# Mutating a minibinder against a PadR-family protein

The target is the transcription regulator PadR N-terminal domain-containing protein.

Target sequence: MRKTHSLVQVAAALMEQPTARQWGYDLSQRAGVRSGVLYPTLARMLDEGWLTDGWEDSAAVRGKKRPPRRYYELTEKGCAELGAVLEAARRDARFTGMIGRFA

Starting binder: NENEKASPKEKKKVVKEFKKYMSPEAVEFVENAESGLALNIAKETLIAYVKEGKEKALDVLLDLLEKAKGLSNDDRDMLVYLWYEIFQ

Co-folded model of the target and the binder:
């Protein structure tokens, strides 16, 4: 997967909580990347086997008057691949200041 | 199944209405709707929002999402995002 500004932003957001279920709207906010860029990036990560996805159980939303949400989880491969993306980005002047340290 | 994909003409009409009331980000999601079913659910939600307000729009959206058959993950995710736009 080609390293881009958006890929680095999304990788950093995912790696802040690498074992958590992560939500698209929340990722958009934390990565600072609008949905039209975020969701194609997530789709490519799914295709590469870097993420898996699922849906909230309807029981989790009982009484909350909202739909079940799609979640994303990093795979073991995804953690390794995004870790490499972030490490490479730390050495790249184009991304200086975007990434403080690994999340 | 020839009606499974969203009609370009109907999509343009729905997008035009969304632009009056919703964020550019929500409009972008509607533009990317794959199926006619997803587009119709978005349209019905907007109609309810405009005519009867947020609570009715949410009721319509949740009812239609629950009853939807054959909706792709991407289209369902788009409709969930519209929920955020209405209540966030």
């Amino acid at each position: 997967m080609r390293k881009t500004h958006s890929l680095v932003q999304v990788a950093a957001a995912l790696m802040e909580q690498p074992t958590a279920r992560q939500w698209g709207y929340d990722l958009s906010q934390r990565a600072g990347v609008r949905s039209g860029v975020l969701y194609p990036t997530l789709a490519r990560m799914l295709d590469e086997g870097w993420l898996t996805d699922g849906w909230e159980d309807s029981a989790a939303v009982r009484g909350k008057k909202r739909p079940p949400r799609r979640y994303y989880e990093l795979t073991e491969k995804g953690c390794a691949e995004l870790g490499a993306v972030l490490e490479a980005a730390r050495r790249d002047a184009r991304f200086t200041g975007m990434i403080g340290r690994f999340a | 199944n020839e009606n499974e994909k969203a009609s370009p003409k109907e999509k343009k009409k729905v997008v035009k209405e969304f632009k009056k009331y919703m964020s550019p980000e929500a409009v972008e999601f509607v533009e990317n709707a794959e199926s006619g079913l997803a587009l119709n659910i978005a349209k019905e939600t907007l109609i309810a929002y405009v005519k009867e307000g947020k609570e009715k729009a949410l009721d319509v959206l949740l009812d239609l999402l629950e009853k939807a058959k054959g909706l792709s993950n991407d289209d369902r995710d788009m409709l969930v995002y519209l929920w955020y736009e209405i209540f966030q």

Nothing here is measured: every structure and every effect on binding is a computed prediction.

## Round 1: Y81F

Problem: Is Y81F, in the binder's fifth helix, going to weaken predicted binding?

Solution: No, it greatly strengthens it. Binder Tyr81 touches only target Tyr25, whereas Phe81 nestles among Gly24, Tyr25, Ser28, Ser35 and Tyr39. Removing the hydroxyl probably lets the ring settle into a pocket that accommodates that polar group poorly. Nearby, binder Tyr84 gains contacts with target Arg66 and Pro67, while binder Trp83 loses its hydrogen bond to the backbone of target Lys65. Y81F is carried forward.

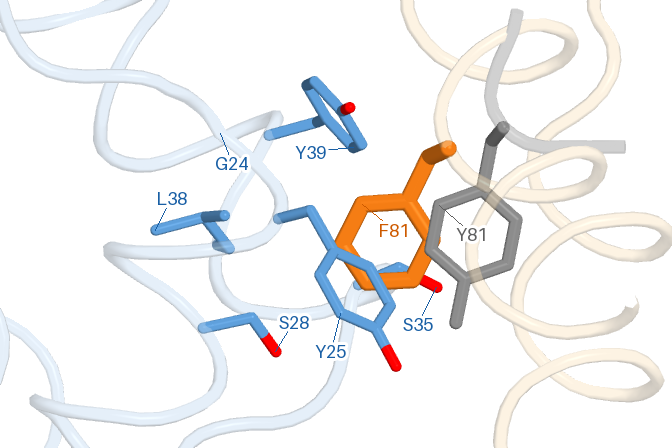
Y81F among target Gly24, Tyr25, Ser28, Ser35 and Tyr39, with the old side chain gray, the new one orange and target residues blue. Dashes in these pictures mark polar contacts in a single prediction; a bond that most other predictions lack is treated as absent in the text.

## Round 2: E28D

Problem: Could you say whether E28D, in the binder's second helix, is favorable for binding?

Solution: It is predicted to be neutral. Binder Glu28 lies against target Arg34 and Gly36. The shorter Asp28 still touches Arg34 and hydrogen-bonds to target Ser35 and the Gly36 backbone. Losses elsewhere, including the salt bridge from binder Asp77 to target Arg70, may cancel these gains. Glu28 stays.

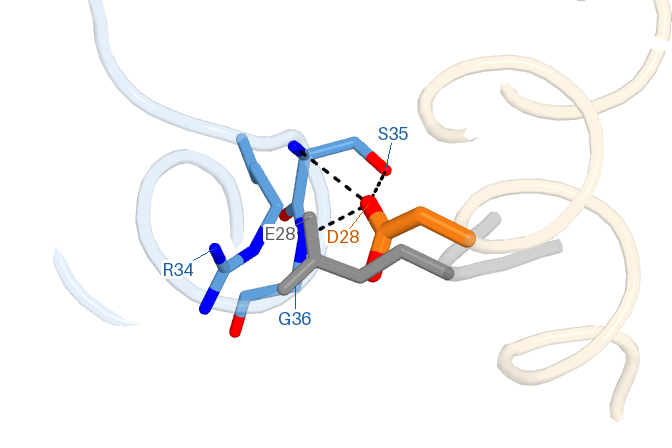
E28D beside target Arg34, Ser35 and Gly36.

## Round 3: V80D

Problem: Does V80D, in the fifth helix, lose or gain affinity relative to the best design so far?

Solution: It loses a great deal of predicted affinity. Binder Val80 rests against target Pro67 and Arg69, while the Asp80 variant cannot be placed reliably on the target. Burying a charge against proline's nonpolar ring is probably costly. Val80 stays.

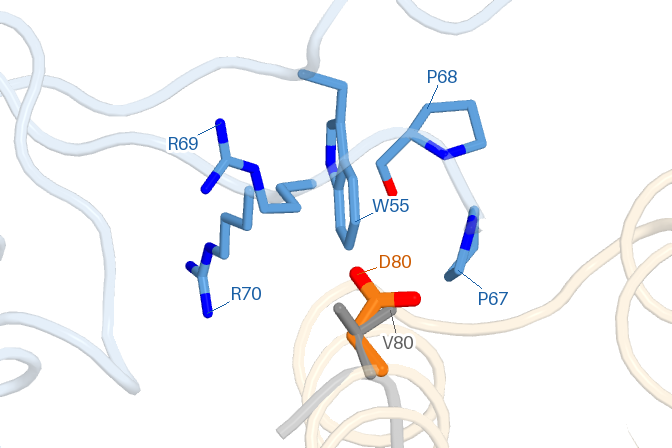
V80D with target Trp55, Pro67, Pro68, Arg69 and Arg70.

## Round 4: R76P

Problem: True or false: with R76P in the fifth helix, the variant binds less tightly than the best design so far.

Solution: True, predicted binding is far weaker. Binder Arg76 lies against target Trp55, and with proline no trustworthy arrangement of the complex emerges. Proline lacks both arginine's reach and a backbone amide hydrogen, so it may give up the contact and distort the helix. Arg76 stays.

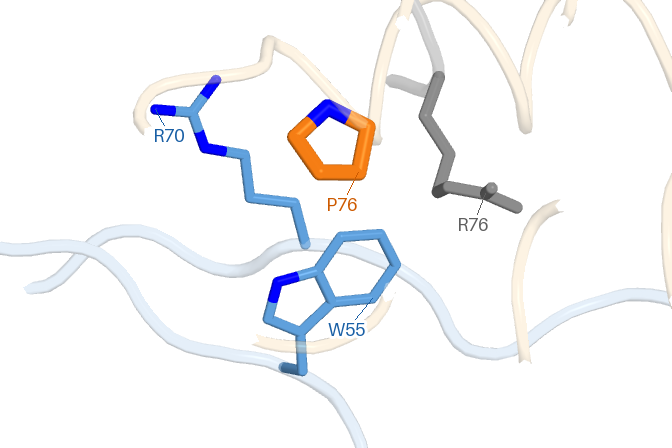
R76P near target Trp55 and Arg70.

## Round 5: E85V

Problem: Is the E85V variant, altered late in the fifth helix, going to bind worse?

Solution: No, it is predicted to bind about equally. Binder Glu85 touches target Tyr25, while Val85 finds no lasting partner. Binder Tyr84 also switches its hydrogen bond from target Arg66 to Arg69. The contact at position 85 appears dispensable, but the mutation is not kept.

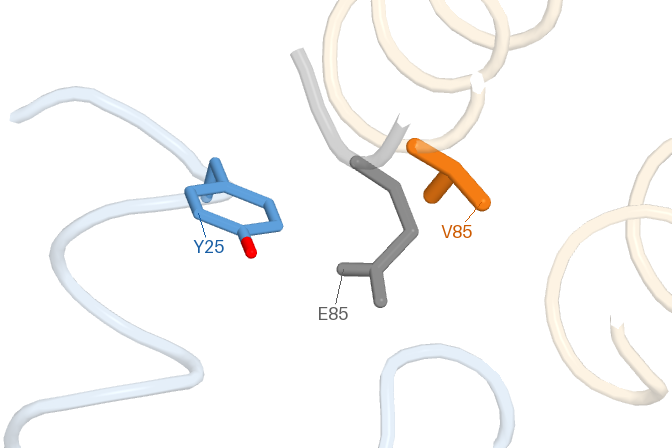
E85V beside target Tyr25.

## Round 6: F29V

Problem: Would you call F29V, in the second helix, a favorable change?

Solution: Yes, it is predicted to be favorable. Both phenylalanine and valine only graze target Ser35, and the binder sheds contacts elsewhere, including one between its Val80 and target Arg69. The contacts do not explain the improvement. F29V joins Y81F in the best design so far.

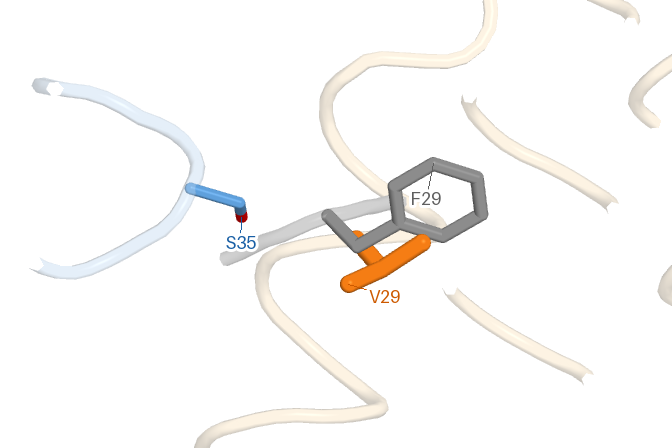
F29V near target Ser35.

## Round 7: N73M

Problem: Can you tell me whether N73M, early in the fifth helix, loses or gains affinity?

Solution: It loses predicted affinity. Binder Asn73 touches target Trp55 and hydrogen-bonds to it. Met73 touches both Trp55 and target Arg70 but lacks that bond, which suggests the polar interaction is worth more than the added surface. Asn73 stays.

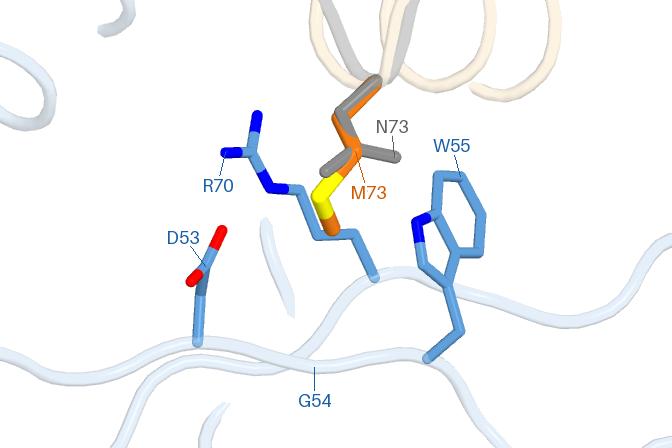
N73M with target Asp53, Gly54, Trp55 and Arg70.

## Round 8: D74L

Problem: True or false: D74L, one position further along, loosens binding relative to the best design so far.

Solution: False; predicted binding is far tighter. Binder Asp74 forms a salt bridge with target Arg70, whereas Leu74 leans on target Tyr39. Binder Met78 now touches that tyrosine too, and binder Asp77 hydrogen-bonds to it while losing its own salt bridge to Arg70. Covering the aromatic ring plausibly repays more than charge pairs that compete with water. D74L is carried forward with Y81F+F29V.

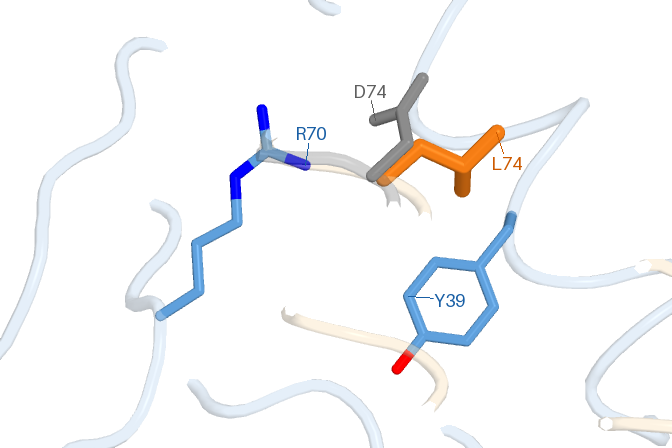
D74L beside target Tyr39 and Arg70.

## Round 9: D59F

Problem: Is D59F, in the binder's fourth helix, going to make binding worse?

Solution: No, modelled binding is about the same. Binder Asp59 forms a salt bridge with target Lys65, while Phe59 makes no persistent contact. This pairing with a loop lysine seems to contribute little. Asp59 stays.

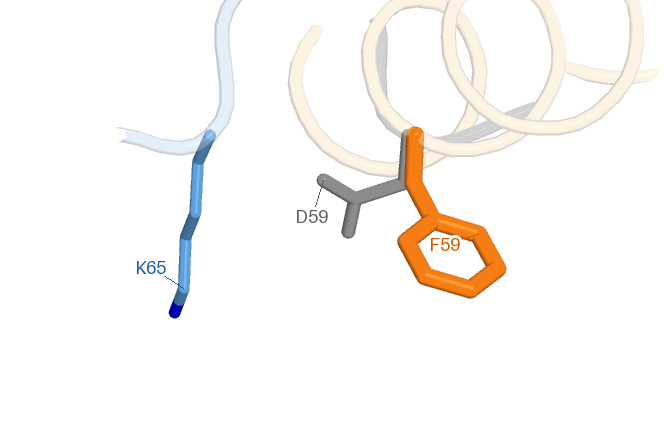
D59F near target Lys65.

## Round 10: R76E

Problem: Could you say whether the charge reversal R76E favors binding?

Solution: No, it is predicted to be highly unfavorable. Binder Glu76 still touches target Trp55, as Arg76 does, but binder Asn73 loses its hydrogen bond to that tryptophan, and contacts with target Pro67 and Gly24 slip as well. An electron-rich aromatic ring generally suits a cation, which may partly explain why both glutamate and proline fall short. Arg76 stays.

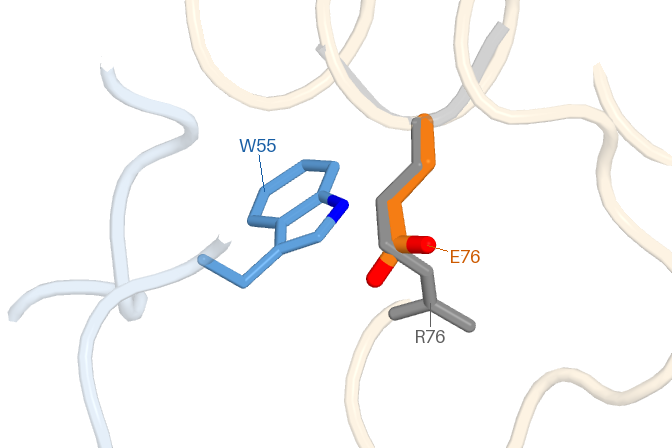
R76E beside target Trp55.

## Round 11: D77L

Problem: Does D77L, in the fifth helix, lose or gain affinity against the best design so far?

Solution: It loses predicted affinity heavily. Binder Asp77 hydrogen-bonds to target Tyr39 and Tyr72 and touches Arg70. Leu77 holds no stable contact, the binder shifts, and its Leu74 parts from Tyr39. The carboxylate probably positions the helix through bonds that leucine cannot make. Asp77 stays.

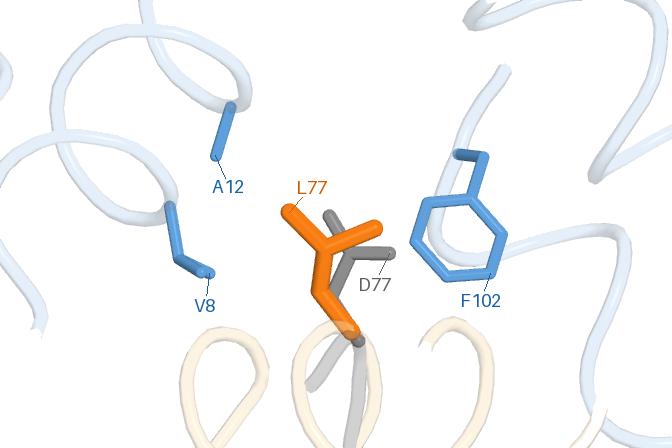
D77L, with the old binder laid onto the new pose and target Val8, Ala12 and Phe102 drawn.

## Round 12: L62Q

Problem: True or false: with L62Q in the fourth helix, the variant binds less tightly than the best design so far.

Solution: False; computed binding is roughly equal. Leucine and glutamine both lie along target Lys65, Arg66 and Pro67, and glutamine adds a hydrogen bond to the Arg66 backbone. That bond may just repay the cost of stripping water from the amide. Binder Leu62 stays.

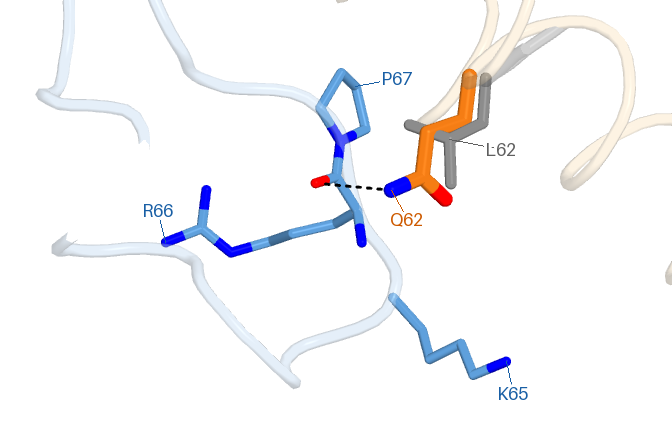
L62Q alongside target Lys65, Arg66 and Pro67.

## Round 13: F81R

Problem: Is the F81R variant going to bind the target worse?

Solution: Yes, far worse in the prediction. Binder Arg81 keeps phenylalanine's contacts with target Tyr25 and Tyr39 but loses Gly24, Ser28 and Ser35. Binder Asp77 also loses its hydrogen bond to Tyr39, and binder Met78 its contact there. A flexible, charged side chain seems a poor match for this pocket. Phe81 stays.

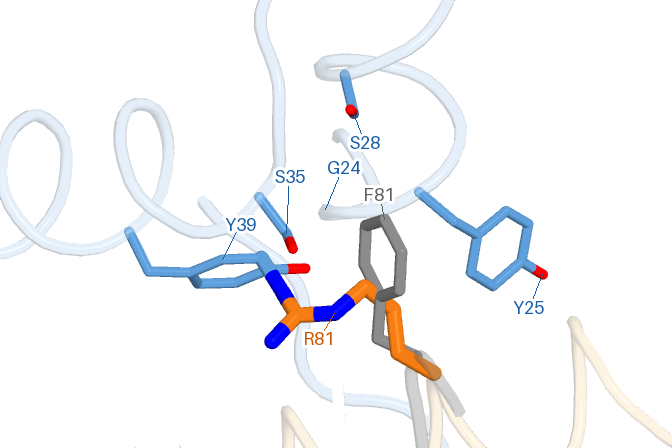
F81R with target Gly24, Tyr25, Ser28, Ser35 and Tyr39.

## Round 14: F81P

Problem: Would you judge F81P a favorable change for binding?

Solution: No, the prediction is strongly unfavorable. Binder Phe81 fills the pocket between target Tyr25 and Tyr39, whereas the proline variant has no dependable placement. Proline likely leaves the pocket empty and disturbs the fifth helix. Phe81 stays.

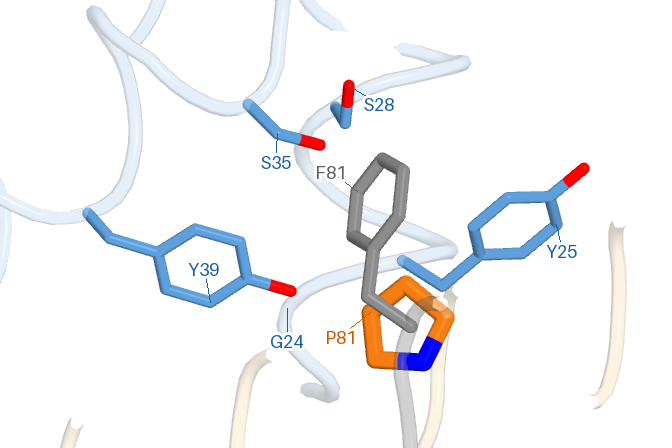
F81P near target Gly24, Tyr25, Ser28, Ser35 and Tyr39.

## Round 15: F81M

Problem: Can you tell me whether F81M loses or gains affinity?

Solution: It loses predicted affinity, though less than arginine or proline does. Binder Met81 reaches target Tyr25, Ser35 and Tyr39 but misses Gly24 and Ser28, and binder Glu85 and Gln88 lose their hydrogen bonds to Tyr25. Being nonpolar apparently helps, but a flat ring seems to fill the space better. Phe81 stays.

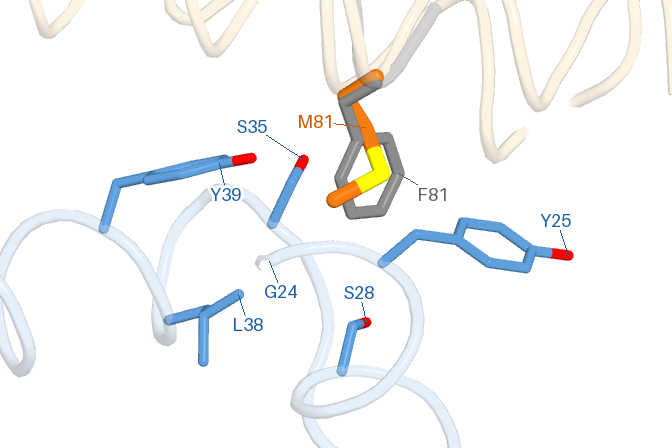
F81M among target Gly24, Tyr25, Ser28, Ser35, Leu38 and Tyr39.

## Round 16: Q88T

Problem: True or false: Q88T, in the binder's terminal loop, loosens binding.

Solution: False; predicted binding is roughly unchanged. Glutamine and threonine each hydrogen-bond to target Tyr25, so either polar side chain seems to serve. Binder Gln88 stays.

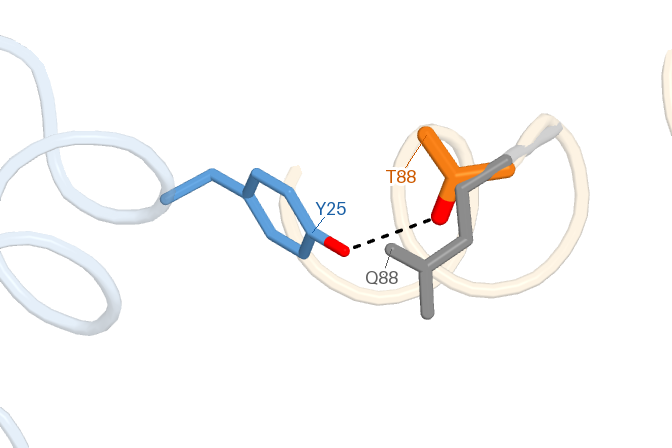
Q88T beside target Tyr25.

## Round 17: E25K

Problem: Is E25K, in the second helix, going to make binding worse?

Solution: No, binding is expected to be about equal. Binder Glu25 touches target Arg34, while Lys25 instead hydrogen-bonds to target Gln29. One modest contact probably replaces another. Glu25 stays.

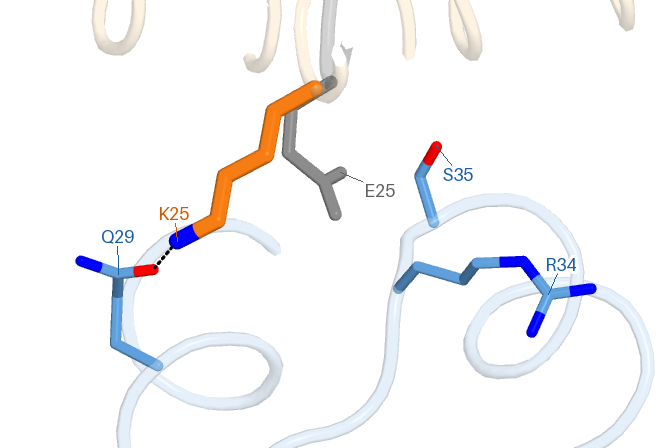
E25K with target Gln29, Arg34 and Ser35.

## F29V+D74L+Y81F

The best design overall carries F29V+D74L+Y81F. It is predicted to bind far better than the starting binder, and its interface is modelled with confidence.

Final binder: NENEKASPKEKKKVVKEFKKYMSPEAVEVVENAESGLALNIAKETLIAYVKEGKEKALDVLLDLLEKAKGLSNLDRDMLVFLWYEIFQ

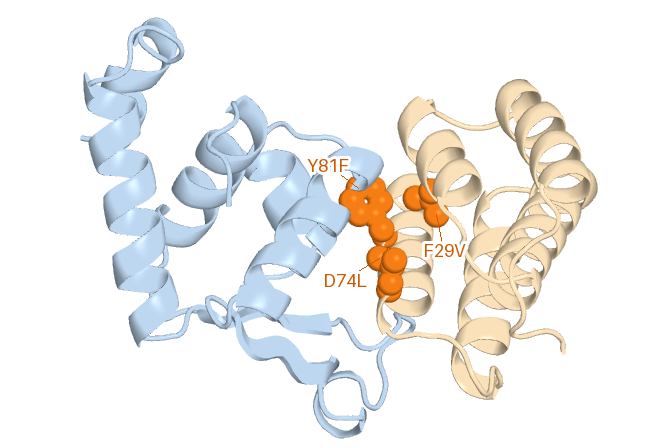
The whole final complex, with the target pale blue, the binder pale orange and the side chains of F29V+D74L+Y81F as orange spheres.

## What the target wants

The predictions favor an interface carried by the binder's fifth helix. At position 81 they prefer phenylalanine, seated between target Tyr25 and Tyr39, to tyrosine, methionine, arginine or proline. They favor nonpolar leucine at 74 against Tyr39, together with aspartate at 77 to hydrogen-bond to target Tyr39 and Tyr72. Target Trp55 is best served by a hydrogen-bonding asparagine at 73 and a positively charged arginine at 76, and target Pro67 by nonpolar valine at 80. Valine also outranks phenylalanine at 29, for reasons the contacts leave open.

Binder positions 25, 28, 59, 62, 85 and 88 each tolerate the one substitution tried. The predictions disfavor proline at 76 or 81, negative charge at 76 or 80, positive charge at 81, and nonpolar replacements for the hydrogen-bonding side chains at 73 and 77.